Q: What is the target, and where does the binder sit on it?

A: It is a bacterial DUF3126 domain-containing protein, possibly just one domain of it. The binder, a nanobody, sits on a surface of strands, loops and a short helix that mixes hydrophobic and charged side chains. All structures and binding effects here are computed, not measured.

Q: The target sequence is: MNADEIKKLDNYFKTIFQNSALQVKARPKKDDSCEVYIRDEFLGIIYRDEDEDELSYNFSMAILDVDLEN

The starting nanobody is: QVQLVESGGGLVQAGGSLRLSCAASGSFSHILAQGWYRQAPGKQRELVAVIARIGRKKYADSVEGRSTISSDNAKNTVYLQLSSLKPEDTAVYYCNAYILGDDGYPRAYEYWGQGTQVTVSS

Predicted structure:
């Protein structure tokens, strides 16, 4: 994924979640995905999905039982 | 492909302290949560401490106030500092971790170490 894609996704996440602490970062060795952080804490992965000439992006975040405990 | 290796166990006198370490190695993307459990002879394995994302921590009542869990993400290592040790803290201590693979599938898997013995003498 190129720098322009990363920046667009970064702006989108900050906007849709209304949270400037969210960051979308490139994966140096994987060009089909990028990573989402909040204040340098890893949240999940955005996968680039190009199927039948349609481009979309899918965000996946593994949420553990321990993440849901108080 | 992922291995967890505990270290830092041993024999210590009551009132003493130990620092346990658990390093993750192998091929993976990110560690999402890490924990310590213990099992004394003839007892069930019990939680000691867990650390999750955004600095969330939980301690078992039996060690609260005398234990600290922490992580070093650069070294893929979790630590458990135990102080004011008691003979009832004698057990095999196991680390576990929930780790996201690097195969593109968005699922975390649970891994366990082989354990390290802690013996507290009176």
């Amino acid at each position: 994924m190129n720098a322009d894609e990363i920046k667009k996704l970064d702006n989108y996440f900050k906007t849709i979640f209304q949270n400037s602490a969210l960051q979308v970062k490139a994966r140096p060795k994987k060009d089909d995905s990028c990573e989402v952080y909040i204040r340098d804490e890893f949240l999940g992965i955005i996968y680039r999905d190009e199927d039948e000439d349609e481009l979309s992006y899918n965000f996946s975040m593994a949420i553990l039982d321990v993440d849901l405990e108080n | 492909q992922v291995q967890l290796v505990e270290s830092g166990g041993g024999l210590v006198q009551a009132g003493g302290s130990l620092r346990l370490s658990c390093a993750a190695s192998g091929s993976f993307s990110h560690i999402l949560a890490q924990g310590w459990y213990r099992q004394a002879p003839g007892k069930q394995r019990e939680l000691v401490a867990v650390i999750a994302r955004i600095g969330r921590k939980k301690y078992a009542d039996s060690v609260e106030g005398r234990s600290t869990i922490s992580s070093d993400n650069a070294k893929n290592t979790v630590y458990l500092q135990l102080s004011s040790l008691k003979p009832e803290d004698t057990a095999v201590y196991y680390c576990n971790a929930y780790i996201l693979g690097d195969d593109g599938y968005p699922r975390a898997y649970e891994y366990w170490g082989q354990g390290t013995q802690v013996t507290v003498s009176s």

Numbering runs sequentially along each chain, with no antibody scheme. What does Leu32Phe do in CDR1, where the leucine rests against target Phe42?

A: The variant is a poorer predicted binder. The ring reaches target Ala62 and Leu64 as well as Phe42, but binder Asp102 loses its backbone hydrogen bond to target Lys30. The extra bulk may shift the neighboring loops.

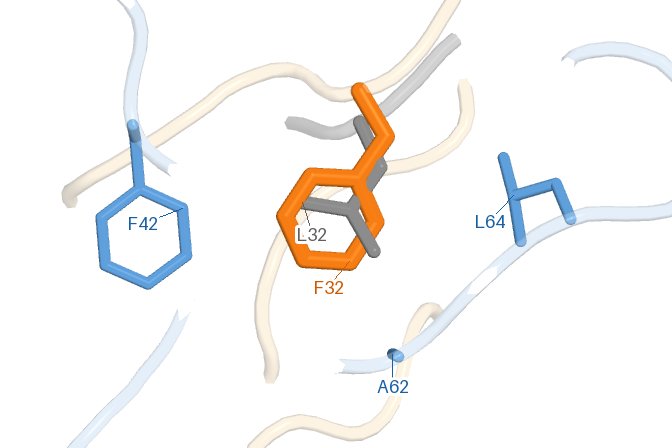
Leu32Phe beside target Phe42, Ala62 and Leu64, with the old side chain gray, the new one orange and target residues blue. Dashes in these pictures mark polar contacts in a single prediction; the description keeps to bonds found in a majority of the models.

Q: What about Leu32Asp/Tyr98Leu/Ala108Ser? Besides Leu32 on target Phe42, this involves CDR3, where Tyr98 lies against target Leu64 and Ala108 grazes target Ala62 and Leu64.

A: It is expected to reduce affinity sharply, and no reliable bound arrangement emerges. A charge against a hydrophobic patch is a plausible cause, though the mutations cannot be separated.

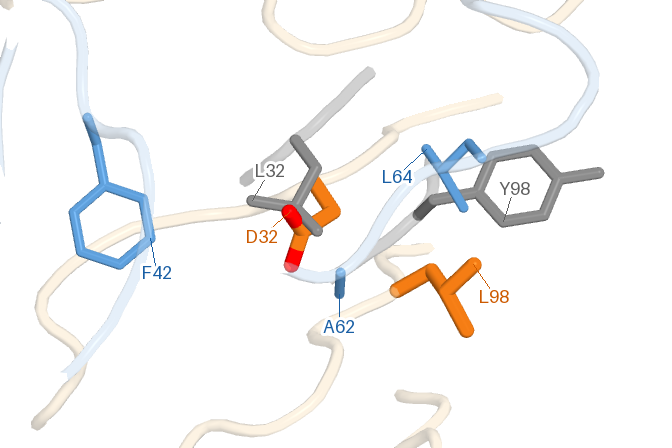
Leu32Asp and Tyr98Leu with target Phe42, Ala62 and Leu64.

Q: And Ile54Leu/Arg56Lys/Tyr98Arg? In CDR2, Ile54 packs against target Glu41 and bonds to it through its own backbone, while Arg56 hydrogen-bonds to the backbone of target Glu69. Tyr98 touches target Leu64.

A: This is a better predicted binder and becomes the parent. Leu54 keeps the Glu41 contacts, Lys56 adds packing and a backbone bond with target Asp67, and Arg98 retains Leu64 while forming a salt bridge with target Asp65. Binder Leu32 now reaches Leu64 too. Positive charge probably suits this acidic stretch, but no single mutation can take the credit.

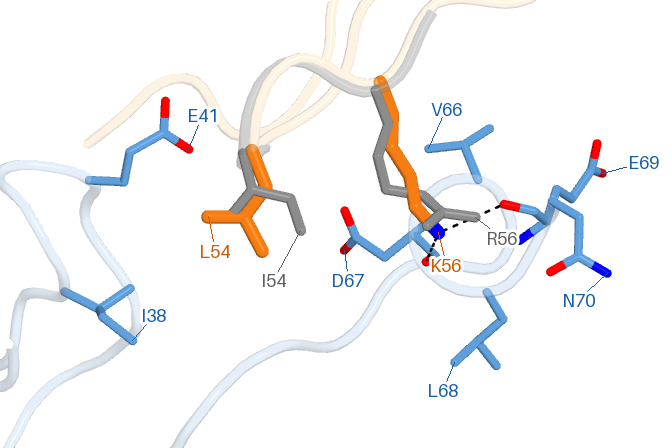
Arg56Lys and Ile54Leu near target Glu41, Asp67 and Glu69.

Q: Tyr105 in CDR3 only brushes target Tyr47. How does Tyr105Pro fare?

A: It is computed to be neutral, so the parent stays. Proline makes no lasting target contact, which suggests the tyrosine contributes little.

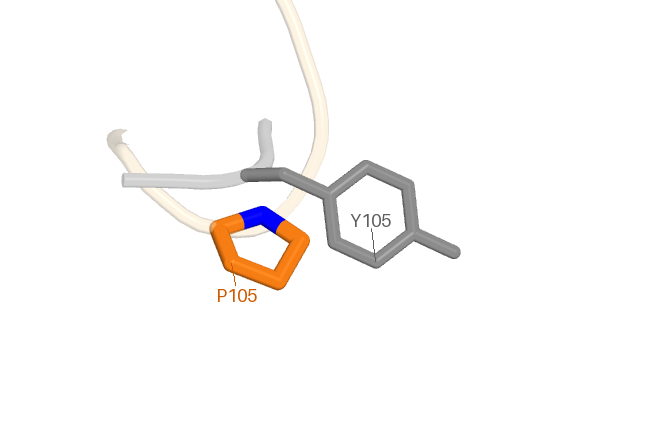
Tyr105Pro, with no target residue near enough to be drawn.

Q: Arg53 in CDR2 hydrogen-bonds to the backbone of target Leu43 and Ala62 and forms a salt bridge with target Asp67. What happens with Arg53Ser?

A: The mutation is computed to be unfavorable. Serine hydrogen-bonds to Asp67, but the other links vanish, and binder Val50, Leu54 and Lys56 each lose a contact. Arginine's reach and charge seem to anchor the whole loop.

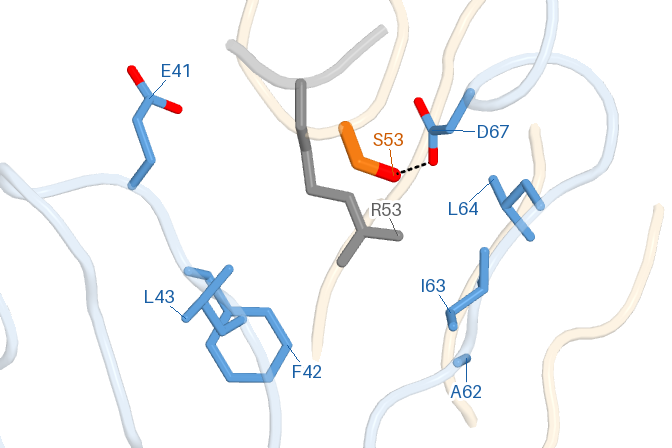
Arg53Ser among target Leu43, Ala62 and Asp67.

Q: And His30Tyr in CDR1? In the parent, the histidine hydrogen-bonds to target Tyr37 and leans on target Phe42.

A: It is expected to reduce affinity. Tyrosine keeps Phe42 but not the bond to Tyr37, while binder Ala52 gains contact with target Val66. The larger ring may fit this spot less well.

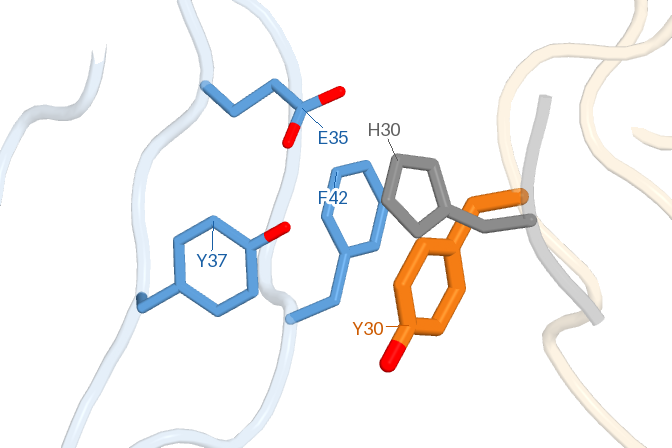
His30Tyr beside target Glu35, Tyr37 and Phe42.

Q: What of Ala52Leu/Leu100Gln/Gly101Ala? Ala52 in CDR2 skims target Val66 and Asp67. In CDR3, Leu100 sits against target Phe42, and Gly101 has no stable contact.

A: Predicted binding is about the same, and the parent is kept. Leu52 packs against Val66, Gln100 touches Phe42 and target Ile45 and bonds to the target Ala62 backbone, and binder Asp102 gains salt bridges with target Arg27 and Lys30. Binder His30, Val50 and Lys56 lose contacts, so gains and losses may cancel.

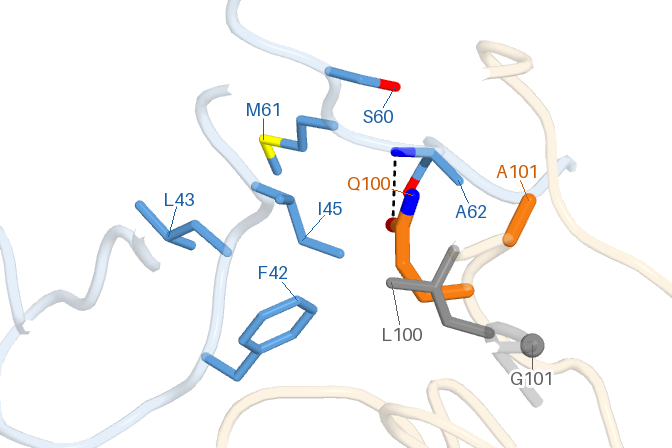
Leu100Gln and Gly101Ala near target Phe42, Ile45 and Ala62.

Q: Ser29 in CDR1 hydrogen-bonds to target Arg27. What does Ser29Val do?

A: It is expected to enhance affinity and is carried forward. Valine nestles against target Glu35, Phe42 and Ile45, and binder Asp102 pairs with target Arg27 and Lys30, although binder His30 loses its bond to target Tyr37. Covering hydrophobic surface is the likelier reason, since the same salt bridges brought no net gain in the previous variant.

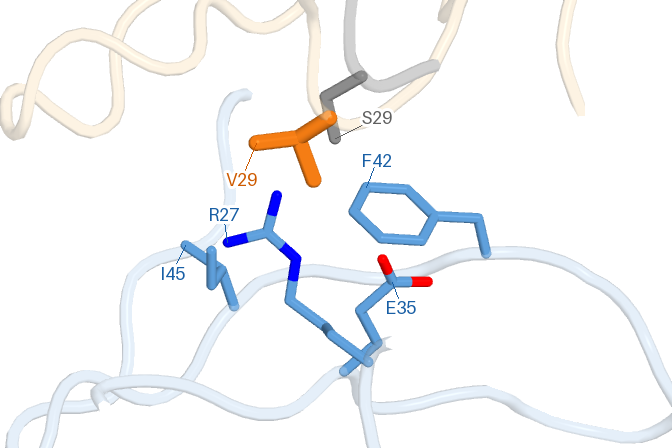
Ser29Val with target Arg27, Glu35, Phe42 and Ile45.

Q: How about Gly104Pro, at a CDR3 residue that just grazes target Tyr47?

A: It is computed to be neutral and is not adopted. Proline also grazes Tyr47. Binder Asp102 and Asp103 gain hydrogen bonds to that tyrosine and binder Pro106 meets target Ile45, without evident benefit.

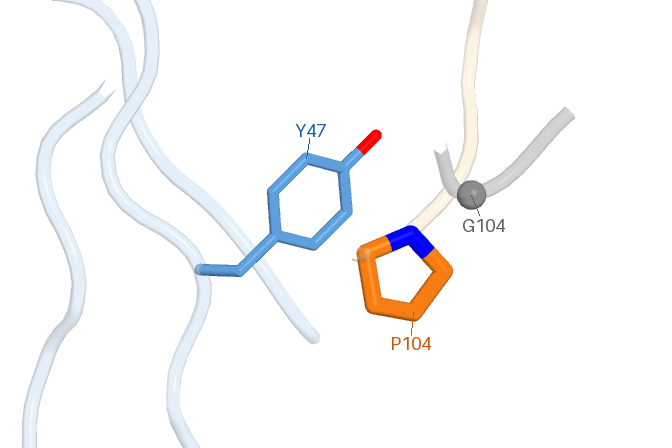
Gly104Pro next to target Tyr47.

Q: And Leu54Asn, where the leucine has packing and a backbone hydrogen bond with target Glu41?

A: Expected affinity hardly changes, so leucine stays. Asparagine keeps the packing but loses the bond, and binder Lys56 loses its bond to target Asp67. New hydrogen bonds, from binder Arg53 to the target Phe42 backbone and binder Asp102 to target Tyr47, may compensate.

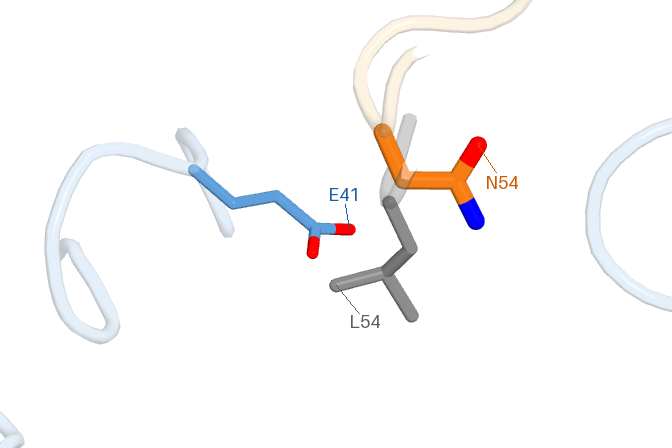
Leu54Asn next to target Glu41.

Q: What does His30Phe/Leu32Ile/Gly104Ser give? His30 and Leu32 both contact target Phe42, Leu32 also meets target Leu64, and Gly104 brushes target Tyr47.

A: A much poorer predicted binder, with no dependable placement on the target. The CDR1 mutations are the likelier culprits, since single substitutions at both positions were unfavorable, but neither is isolated here.

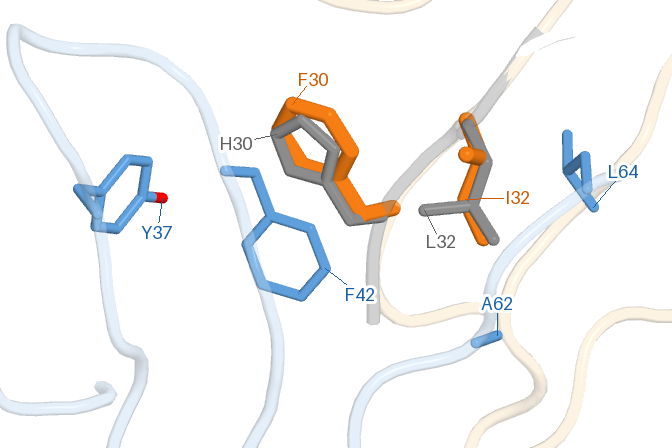
Leu32Ile and His30Phe near target Tyr37, Phe42 and Leu64.

Q: And Val29Glu/His30Met/Pro106Gln? Val29 lies against target Glu35, Phe42 and Ile45, His30 against Phe42, and Pro106 in CDR3 against target Ser60.

A: The combination is computed to be strongly unfavorable, and the complex cannot be modelled with confidence. Glutamate would put negative charge beside Glu35 and hydrophobic side chains, though the other mutations may contribute.

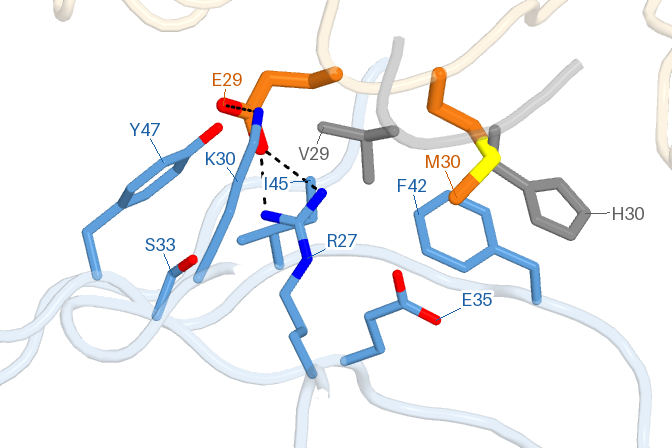
Val29Glu and His30Met near target Glu35, Phe42 and Ile45.

Q: How does Leu54Ser/Gly104Leu/Pro106Ala compare? The old residues hold target Glu41, graze target Tyr47 and touch target Ser60, respectively.

A: It is a comparable predicted binder, and the parent stands. Ser54 and Ala106 make only glancing contacts, while Leu104 packs against Tyr47, to which binder Asp102 and Asp103 now hydrogen-bond. These positions appear tolerant, although opposing effects could be hidden.

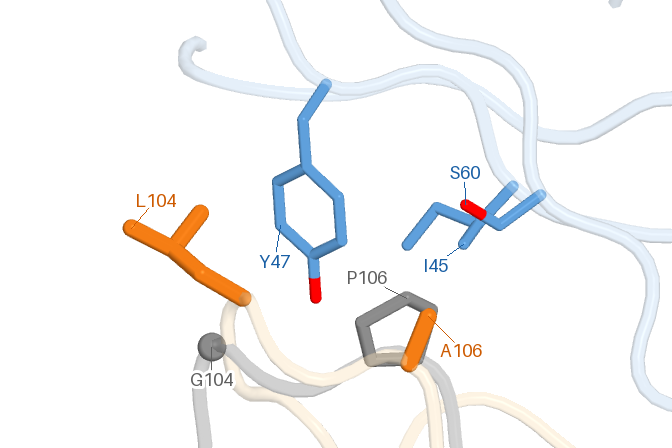
Pro106Ala and Gly104Leu with target Ile45, Tyr47 and Ser60.

Q: What about Arg53Lys/Arg98Pro/Gly104Leu? Arg53 links target Leu43, Ala62 and Asp67, Arg98 engages target Leu64 and Asp65, and Gly104 skims target Tyr47.

A: It is expected to reduce affinity greatly. Lys53 still contacts Ala62 and Asp67 but loses the Leu43 bond and the salt bridge. Pro98 keeps only Leu64, and Leu104 has no lasting contact. Lysine may not replace arginine's branched hydrogen-bonding group, and proline may distort the base of CDR3; their shares are unknown.

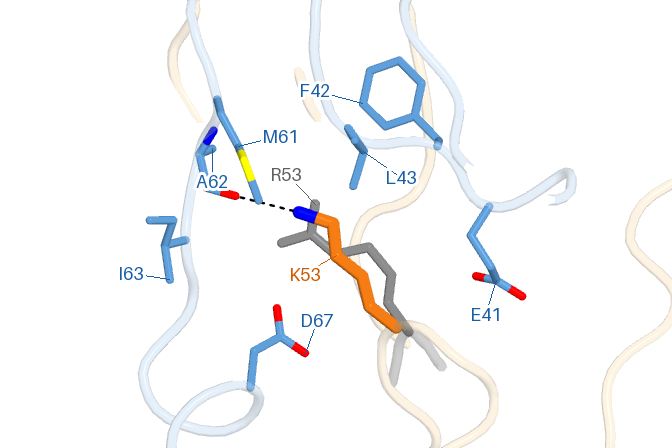
Arg53Lys among target Leu43, Ala62 and Asp67.

Q: And Val29Leu/His30Ala/Arg98Tyr? Val29 touches target Glu35, Phe42 and Ile45, His30 shares Phe42, and Arg98 meets target Leu64 and Asp65.

A: This is a far poorer predicted binder, lacking any trustworthy bound arrangement. Reshaping the cover over Phe42 while removing a charge near Asp65 could explain it, but the blame cannot be assigned to one mutation.

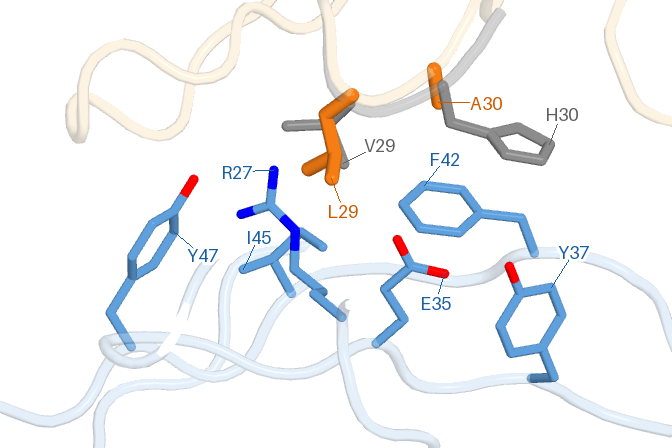
Val29Leu and His30Ala near target Tyr37, Phe42 and Ile45.

Q: Ala33 in CDR1 lightly touches target Leu64 and Val66. What does Ala33Pro do?

A: It is computed to be very unfavorable. Proline packs against both, yet the salt bridges from binder Lys58 to target Glu69 and from binder Arg98 to target Asp65 disappear. Its rigid ring and missing backbone NH may disturb the nanobody's local structure.

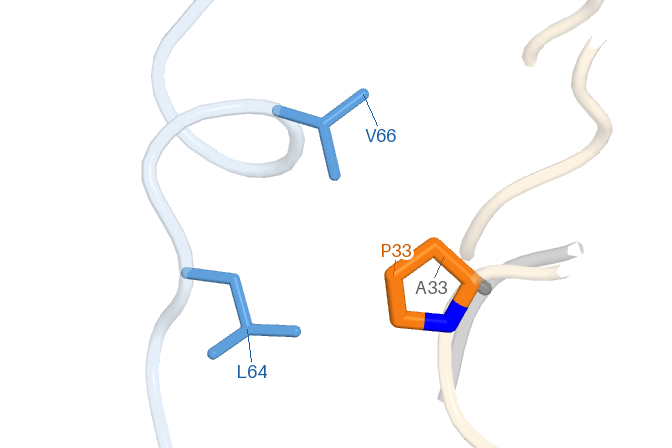
Ala33Pro beside target Leu64 and Val66.

Q: And Pro106Gly, where the proline rests on target Ser60?

A: The variant is a better predicted binder and becomes the parent. Glycine only skims target Tyr47, Ser60 and Ala62, but binder Asp102 and the backbone of binder Gly104 hydrogen-bond to Tyr47. Flexibility may let CDR3 settle more comfortably. Similar bonds arose in neutral variants, so contacts alone do not explain the gain.

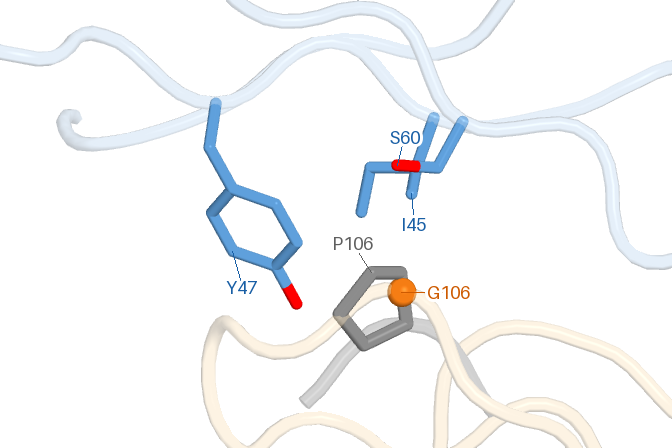
Pro106Gly near target Ile45, Tyr47 and Ser60.

Q: Asp102 in CDR3 now forms salt bridges with target Arg27 and Lys30 and hydrogen-bonds to target Tyr47. What about Asp102Phe?

A: It is expected to reduce affinity markedly. The ring lies against Arg27 and Lys30 but offers neither charge pairing nor the hydrogen bond. Binder Val29 also loses target Glu35, and binder Arg98 its salt bridge. This basic patch apparently prefers an acidic partner.

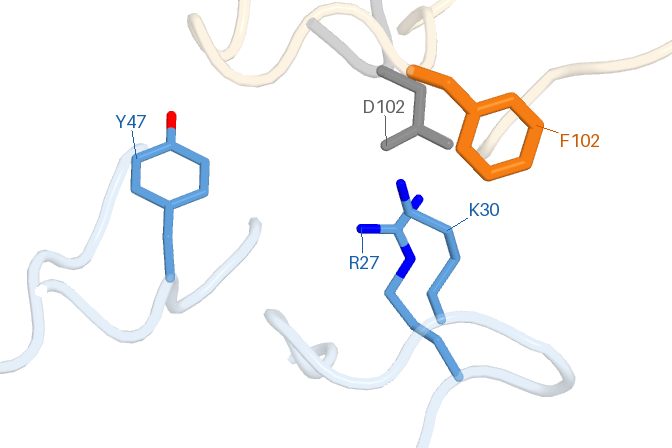
Asp102Phe with target Arg27, Lys30 and Tyr47.

Q: What does Arg98Lys do, given that the arginine packs against target Leu64 and pairs with target Asp65?

A: It is computed to be neutral, so arginine stays. Lysine keeps Leu64 without the salt bridge, and binder Lys56 gains packing with target Val66. That particular bridge seems dispensable when a long, positive side chain remains.

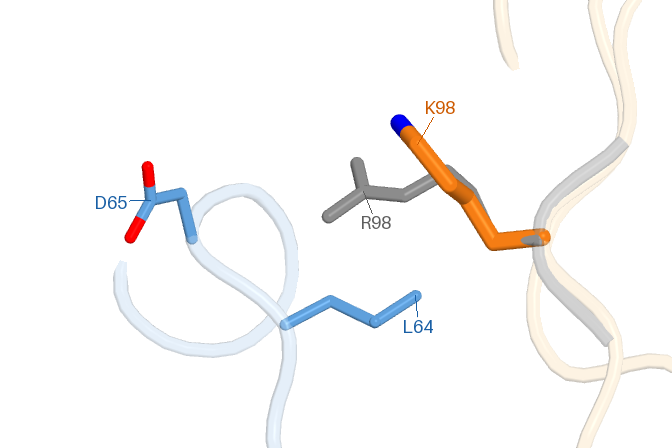
Arg98Lys beside target Leu64 and Asp65.

Q: Which design is best overall?

A: The one carrying Ser29Val/Ile54Leu/Arg56Lys/Tyr98Arg/Pro106Gly. It is a far better predicted binder than the start, with a confidently modelled interface.

Its sequence is: QVQLVESGGGLVQAGGSLRLSCAASGSFVHILAQGWYRQAPGKQRELVAVIARLGKKKYADSVEGRSTISSDNAKNTVYLQLSSLKPEDTAVYYCNARILGDDGYGRAYEYWGQGTQVTVSS

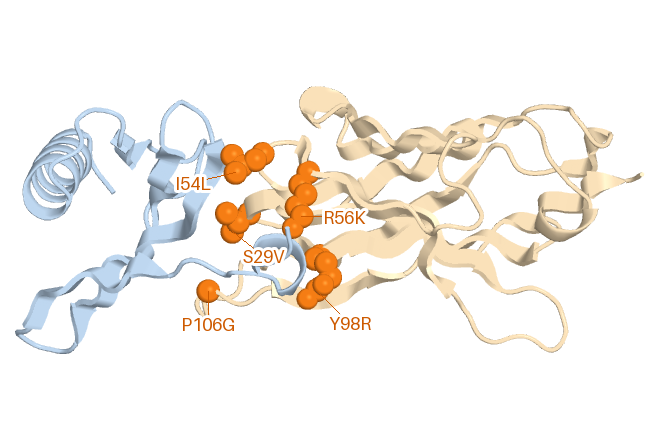
The final complex, with the target pale blue, the binder pale orange and side chains that differ from the start as orange spheres.

Q: So what does this target want from a binder?

A: The predictions favor a close-fitting cover over target Phe42, Ile45 and Leu64, supplied by binder Val29, His30, Leu32 and Leu100. Around it, they favor complementary charges. Binder Arg53 ties target Asp67 to the backbone of target Leu43 and Ala62, binder Lys56 and Lys58 face target Glu69, and arginine or lysine at binder position 98 lies by target Leu64 and Asp65. Binder Asp102 answers target Arg27 and Lys30. Glycine is favored over proline at binder position 106, while positions 54, 104 and 105 appear forgiving.

The predictions disfavor larger rings at binder positions 30 and 32, proline at 33, serine at 53 and phenylalanine at 102. Acidic residues at 29 or 32 also look risky, though they appear only in combinations. Extra packing is not expected to help when it costs the surrounding polar contacts.